The target was an anti-sigma factor antagonist: MIGPSSFRVDVALDTDVHRLRLVGELDLDGAADLRSALAACFARPSGRVVLDLWGLRFCDCAGLNVLLEAKDTADSIGTELCVEGACAQVSRLFALTGAGGRFTAGVRSRLPRIA

Starting nanobody, numbered sequentially along the chain: EVQLLESGGGLVQPGGSLRLSCAASGFTLSDNSLSWVRQAPGKGPEWVSGINGYFDIIYYADSVQGRFTISRDNSKNTLYLQMNSLRAEDTAVYYCARVNWYLSKGRPRPLGIDSRGQGTLVTVSS

Backbone model:
């Protein structure tokens, strides 16, 4: 009844922006799949990678560690890593660990840069 | 501009073989996920086979497993589908498609079509 019984990551690679949509519950088992999808993205460098978290219902410390590793990798290769749409549980995890400041939020991308 | 051009379709007897080709331009095959999709008259589209260029992982629909073989030639930027032991139910328009994909339980699978060609008709009839 509820979506996937575990975790999946949807991958859309584009010229300027790579988008990863996380769906389900990200724990130790899902971390391996997310690492593999991120590796595919970073093998094709772009200006931006967007993590779409609207479908992510849960993330534990194993999942958070993968996101932080991805941010370190993105920084090292000059790619911007952005996060969109965290639910309450995930947002609270980010706040408790101080991780929220590491990511460029989708709200930031809506601020007028020119106007 | 992404373009995909299928060829190699035709009329073949049951038990026969055909090889489909898909010439890609505007992107590199080895950096992408590609699938063959078929649509029989009056039916919805069906995933047939695909290859994920990042993991070199190939999948086949149960209905074609053991009879069809997907391959690619990166130097020609061309995808192939070898179809053996053809049956009447294989009759369809075959499309080559660049696809978005998802990863679950260690396996990349097709999610949806980003772009596709015009298709090539395969008719299997006695």
């Amino acid at each position: 009844m509820i979506g996937p019984s575990s975790f999946r990551v949807d991958v859309a690679l584009d010229t300027d922006v790579h988008r990863l949509r996380l769906v389900g519950e990200l724990d130790l088992d899902g971390a391996a799949d997310l690492r593999s999808a991120l590796a595919a993205c970073f093998a094709r460098p772009s200006g931006r990678v967007v993590l779409d978290l609207w479908g992510l219902r849960f993330c534990d410390c194993a999942g958070l560690n993968v996101l932080l590793e991805a941010k370190d990798t993105a920084d090292s290769i000059g790619t911007e890593l952005c996060v969109e749409g965290a639910c309450a549980q995930v947002s609270r995890l980010f706040a408790l660990t101080g991780a929220g400041g590491r990511f460029t939020a989708g709200v930031r991308s809506r601020l007028p840069r020119i106007a | 501009e992404v373009q995909l051009l299928e060829s190699g379709g035709g009329l073949v007897q049951p038990g026969g073989s055909l090889r489909l080709s898909c010439a890609a331009s505007g992107f590199t095959l080895s950096d992408n996920s590609l699938s063959w999709v078929r649509q029989a008259p009056g039916k919805g589209p069906e995933w047939v086979s695909g290859i994920n260029g990042y993991f070199d992982i190939i999948y086949y629909a149960d209905s074609v497993q053991g009879r069809f073989t997907i391959s690619r030639d990166n130097s020609k930027n061309t995808l192939y589908l070898q179809m053996n032991s053809l049956r009447a139910e294989d009759t369809a328009v075959y499309y080559c498609a660049r696809v978005n994909w998802y990863l679950s339980k260690g396996r990349p699978r097709p999610l949806g079509i980003d772009s596709r060609g015009q298709g090539t008709l395969v008719t299997v009839s006695s």

All structures and effects on binding were computed, not measured.

## Candidate 1: L34M, N100G, L103I

Predicted affinity with L34M, N100G and L103I fell far below that of the starting design, and no reliable pose emerged. In the binder's CDR3, N100 had rested on target A12, while L103 had paired backbones with target V9 and leaned on D33 and S36. CDR1's L34 had made no steady contact. Glycine may have cost packing and loosened the loop, but no change was isolated. The starting sequence remained the working design.

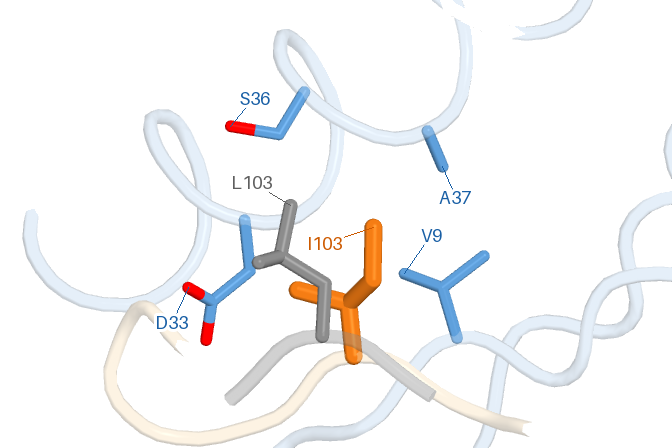
L103I near target V9, D33 and S36, with the old side chain gray, the new one orange and target residues blue. Throughout, dashed lines are the polar contacts of just the one model drawn; the text follows the consensus of the predictions, so the two can differ.

## Candidate 2: W101Y, S104R, G106P

W101Y, S104R and G106P, all in CDR3, were predicted to make binding far looser and were dropped. Binder W101 had paired backbones with target V11 and covered V11 and A40. Binder S104 had hydrogen-bonded to the target's F7 backbone, and G106's backbone to target D33. Proline lacks a backbone NH and might have broken that last bond, though the model was too uncertain to tell.

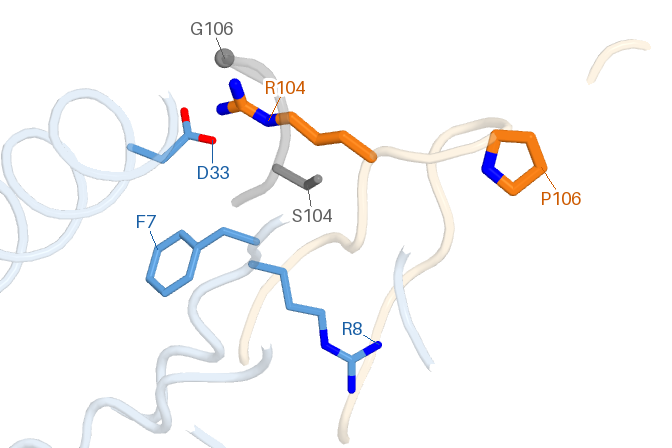
S104R and G106P laid onto the earlier pose, beside target F7, R8 and D33.

## Candidate 3: S33A, N100G, S104T

For the S33A, N100G and S104T candidate, computed binding strength shrank sharply, leaving no dependable pose and the working design unchanged. Binder S33, in CDR1, had lacked a steady contact. Glycine removed the side chain lying on target A12, and threonine's extra methyl may have crowded target F7 and R8 despite preserving a hydroxyl.

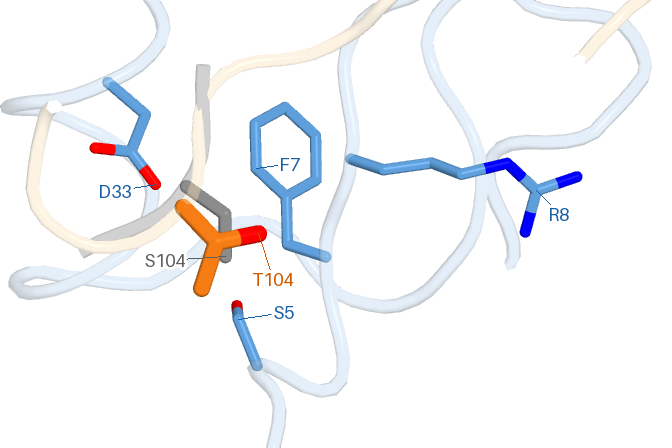
S104T near target F7, R8 and D33.

## Candidate 4: Y54T, F55L, N100I

With Y54T, F55L and N100I, modelled association deteriorated greatly, and none was kept. In CDR2, Y54 had spanned target L13, A40 and R44, and F55 had lain against the target helix at S36. Threonine probably could not match tyrosine's reach, and branched isoleucine may have fitted poorly beside target A12. Without a credible pose, the cause stayed open.

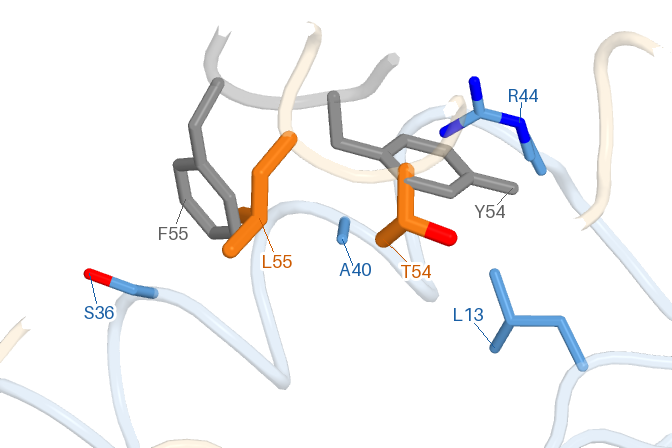
Y54T and F55L among target L13, S36, A40 and R44.

## Candidate 5: D31W

D31W alone brought a steep decline in predicted affinity and was discarded. This CDR1 aspartate had nestled against target R44 and hydrogen-bonded to it through the binder backbone, whereas the candidate could not be placed reliably. A small acidic side chain plausibly suited the positive arginine better than a bulky neutral ring.

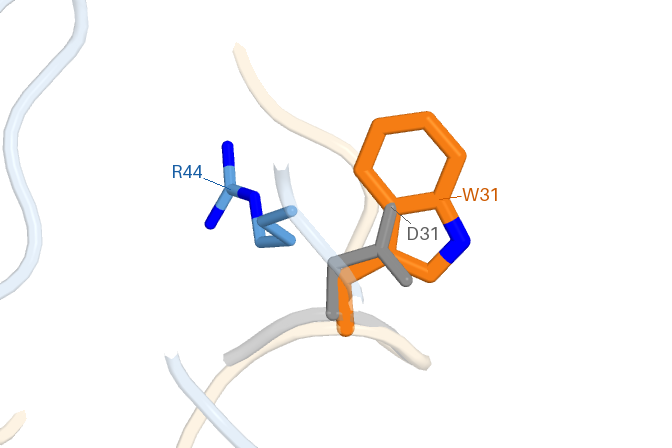
D31W laid onto the earlier pose, next to target R44.

## Candidate 6: S104V

S104V was flagged as far looser in the prediction, so serine stayed. Valine has no hydroxyl to offer the target's F7 backbone, and no convincing complex emerged. Losing that hydrogen bond, or adding a branch beside target R8, could explain the result.

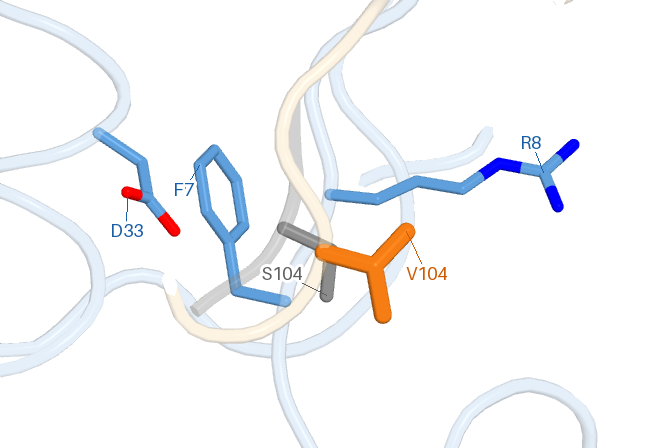
S104V laid onto the earlier pose, near target F7, R8 and D33.

## Candidate 7: F55L, L103I, G112S

For the F55L, L103I and G112S candidate, predicted binding strength grew greatly, and all three entered the working design. Binder I103 kept the backbone pairing with target V9 and the contact with D33, but packed against V9 instead of S36. Binder L55 only grazed target S36, and CDR3 position 112 still made no steady contact. Hydrophobic packing of isoleucine on valine offered a plausible, unisolated explanation. F55L and L103I had each appeared in a much poorer candidate, showing how little a combined result says about one change.

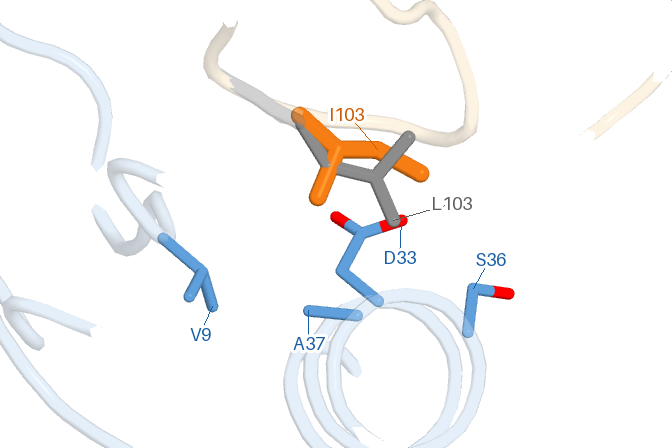
L103I beside target V9, D33, S36 and A37.

## Candidate 8: Y102V

With Y102V, computed association worsened severely, and tyrosine was retained. Its ring had extended from CDR3 across R8 and D10 of the target strand. Valine gave no trustworthy pose, perhaps because it was too short to cover those side chains.

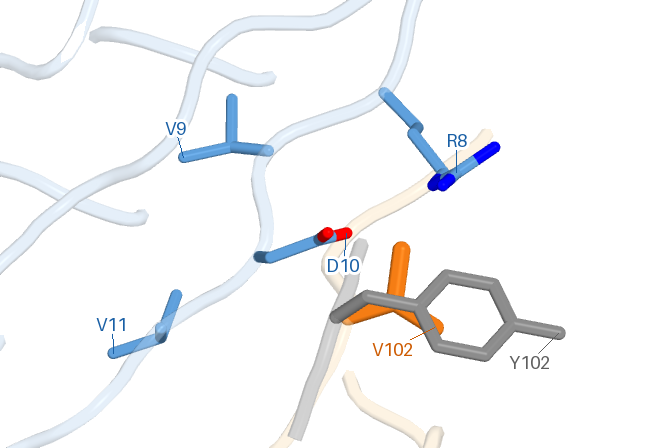
Y102V along target R8, V9, D10 and V11.

## Candidate 9: N100W, I103L, K105R

Expected affinity with N100W, I103L and K105R dropped far below the working design, which stood. The pose was unresolved. Tryptophan may have been too large beside target A12, and restoring leucine may have sacrificed packing on target V9. Binder K105 had bonded to target D33 through its backbone, which arginine could in principle also do.

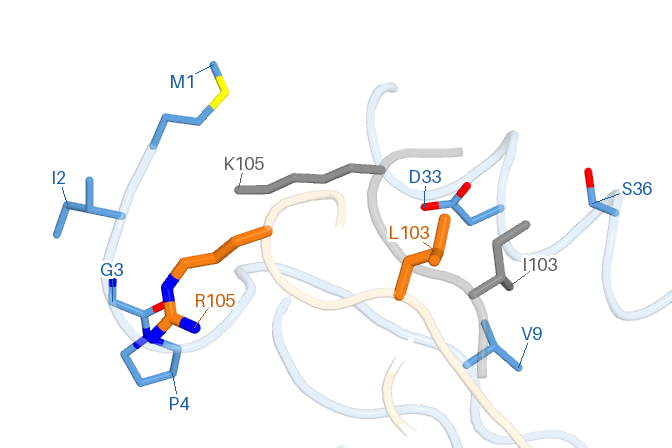
I103L and K105R laid onto the earlier pose, near target P4, V9, D33 and S36.

## Candidate 10: D114Q

D114Q was predicted to bind more tightly than the working design and was carried forward. The CDR3 aspartate had made no steady contact, whereas glutamine brushed target L13. So light a touch hardly explained the gain; removing a negative charge near a strand bearing target D10 and D14 may have helped.

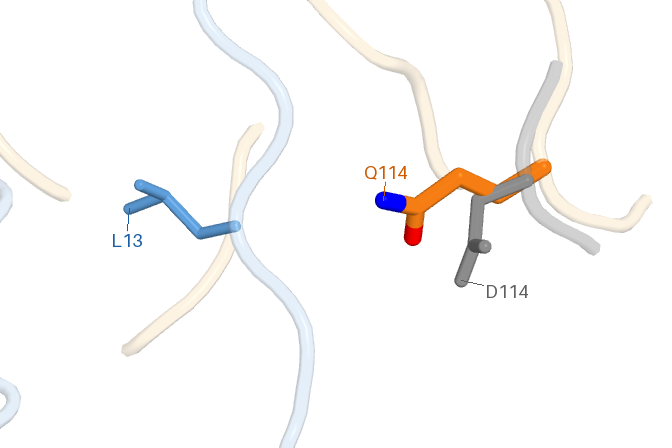
D114Q next to target L13.

## Candidate 11: N100L, S104I, K105Y

For N100L, S104I and K105Y together, modelled binding strength fell steeply, and the set was dropped. Three polar CDR3 residues, previously contacting target A12, F7, R8 and D33, became more hydrophobic, and no clear pose remained. Isoleucine, like valine before it, could not supply the side-chain hydrogen bond to target F7, which might have been damage enough.

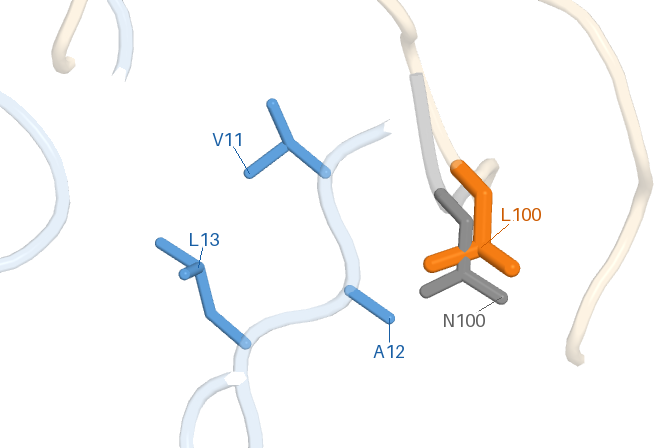
N100L laid onto the earlier pose, beside target V11, A12 and L13.

## Candidate 12: Y54F, L55Y, S104N

With Y54F, L55Y and S104N, predicted association seemed to hold, and the working design stayed. Binder F54 kept target L13 and A40 but lost R44, while Y55 added a hydrogen bond to the target's S36 backbone. Binder N104 lost packing on target R8 yet preserved the bond to F7, suggesting that another small donor could serve here. Target R44 also lost packing with binder D31, gained a hydrogen bond with N32 and lay near the like-charged R98. Gains and losses may have cancelled.

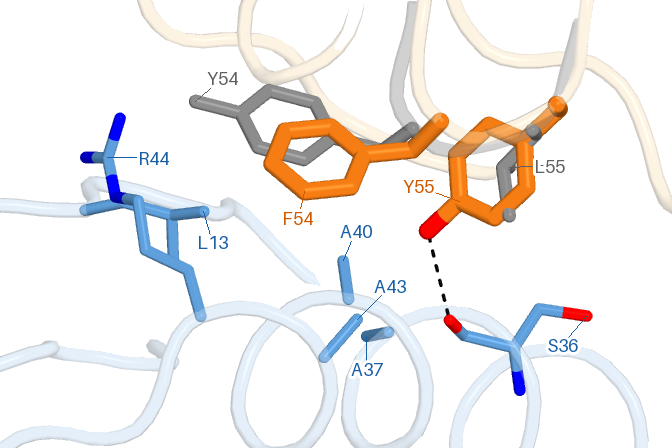
Y54F and L55Y among target L13, S36, A40 and R44.

## Candidate 13: L55N, I103Y, G106K

L55N, I103Y and G106K produced a large decline in computed affinity and were not adopted. Polar asparagine replaced the leucine on target S36, tyrosine may have overfilled the space by target V9 and D33, and lysine may have strained the backbone where glycine had bonded to target D33. No reliable pose was available to separate these possibilities.

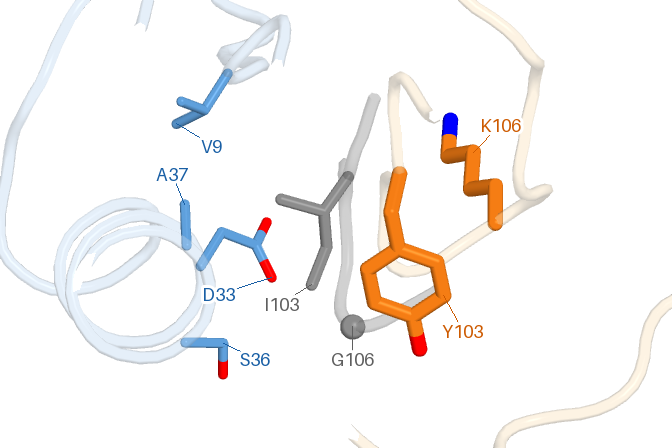
I103Y and G106K laid onto the earlier pose, near target V9, D33 and S36.

## Candidate 14: N32Y

N32Y was probably indistinguishable from the working design in predicted binding, so that design stood. The CDR1 asparagine had made no steady contact; tyrosine lay against target L13 and R44 and hydrogen-bonded to R44. Binder Y54, however, left those two residues for target A39 and A43. The new ring apparently took over existing contacts, which may explain the lack of gain.

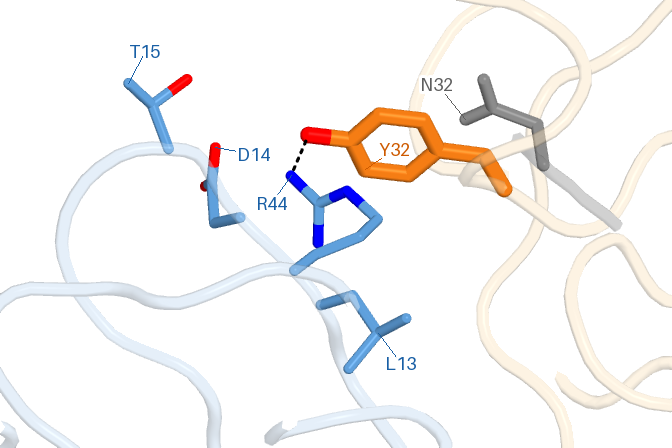
N32Y beside target L13, D14 and R44.

## Candidate 15: N32Y, D56G, K105R

For the N32Y, D56G and K105R candidate, predicted binding strength grew, and all three were kept. Binder Y32 reached target L13, and Y54 again traded target L13 and R44 for A39 and A43. CDR2 position 56 made no steady contact before or after, and binder R105 preserved the backbone bond to target D33. A new salt bridge joined binder R98 to target D14 and may have contributed. Since N32Y alone had been neutral, the gain presumably required D56G, K105R or both.

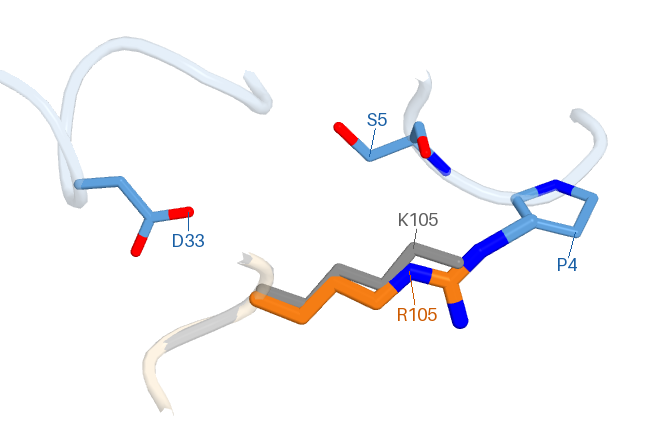
K105R near target P4, S5 and D33.

## The final design and what the predictions favored

Candidate 15 was the best overall, predicted to bind far better than the start. It carried N32Y, F55L, D56G, L103I, K105R, G112S and D114Q.

Final sequence: EVQLLESGGGLVQPGGSLRLSCAASGFTLSDYSLSWVRQAPGKGPEWVSGINGYLGIIYYADSVQGRFTISRDNSKNTLYLQMNSLRAEDTAVYYCARVNWYISRGRPRPLSIQSRGQGTLVTVSS

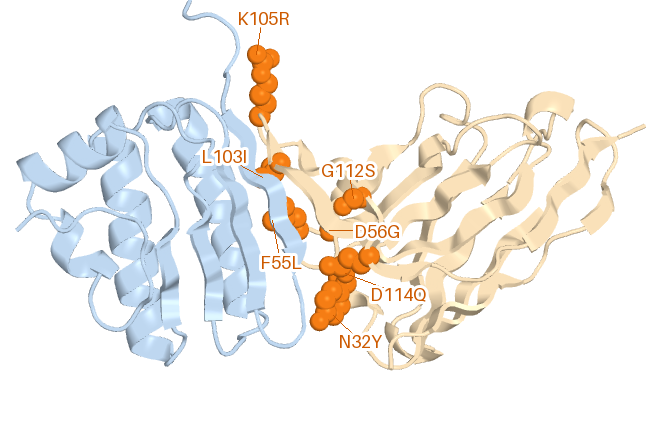
The whole final complex, with the target pale blue, the binder pale orange and side chains that differ from the start as orange spheres.

The predictions favored a CDR3 running along the target strand, with binder W101 and I103 pairing backbones with target V11 and V9 and packing hydrophobic side chains against them. Around this core, they favored an aromatic ring at binder 102 over target R8 and D10, a small hydrogen-bond donor at 104 for the target's F7 backbone, and a basic residue followed by glycine at 105 and 106, whose backbones held target D33.

At the edges, the preferred binder had aromatic rings at 32 and 54, covering target L13 and the helix alanines respectively. In the final model, binder D31 and R98 formed salt bridges with target R44 and D14, and neutral Q114 hydrogen-bonded to the target's L13 backbone. Binder position 55 accommodated leucine or tyrosine against target S36.

The clearest things to avoid in the binder were tryptophan at 31 and valine at 102 or 104. Every candidate replacing N100, W101 or G106 also fared far worse, though always with other changes, so the predictions supported keeping those residues more tentatively.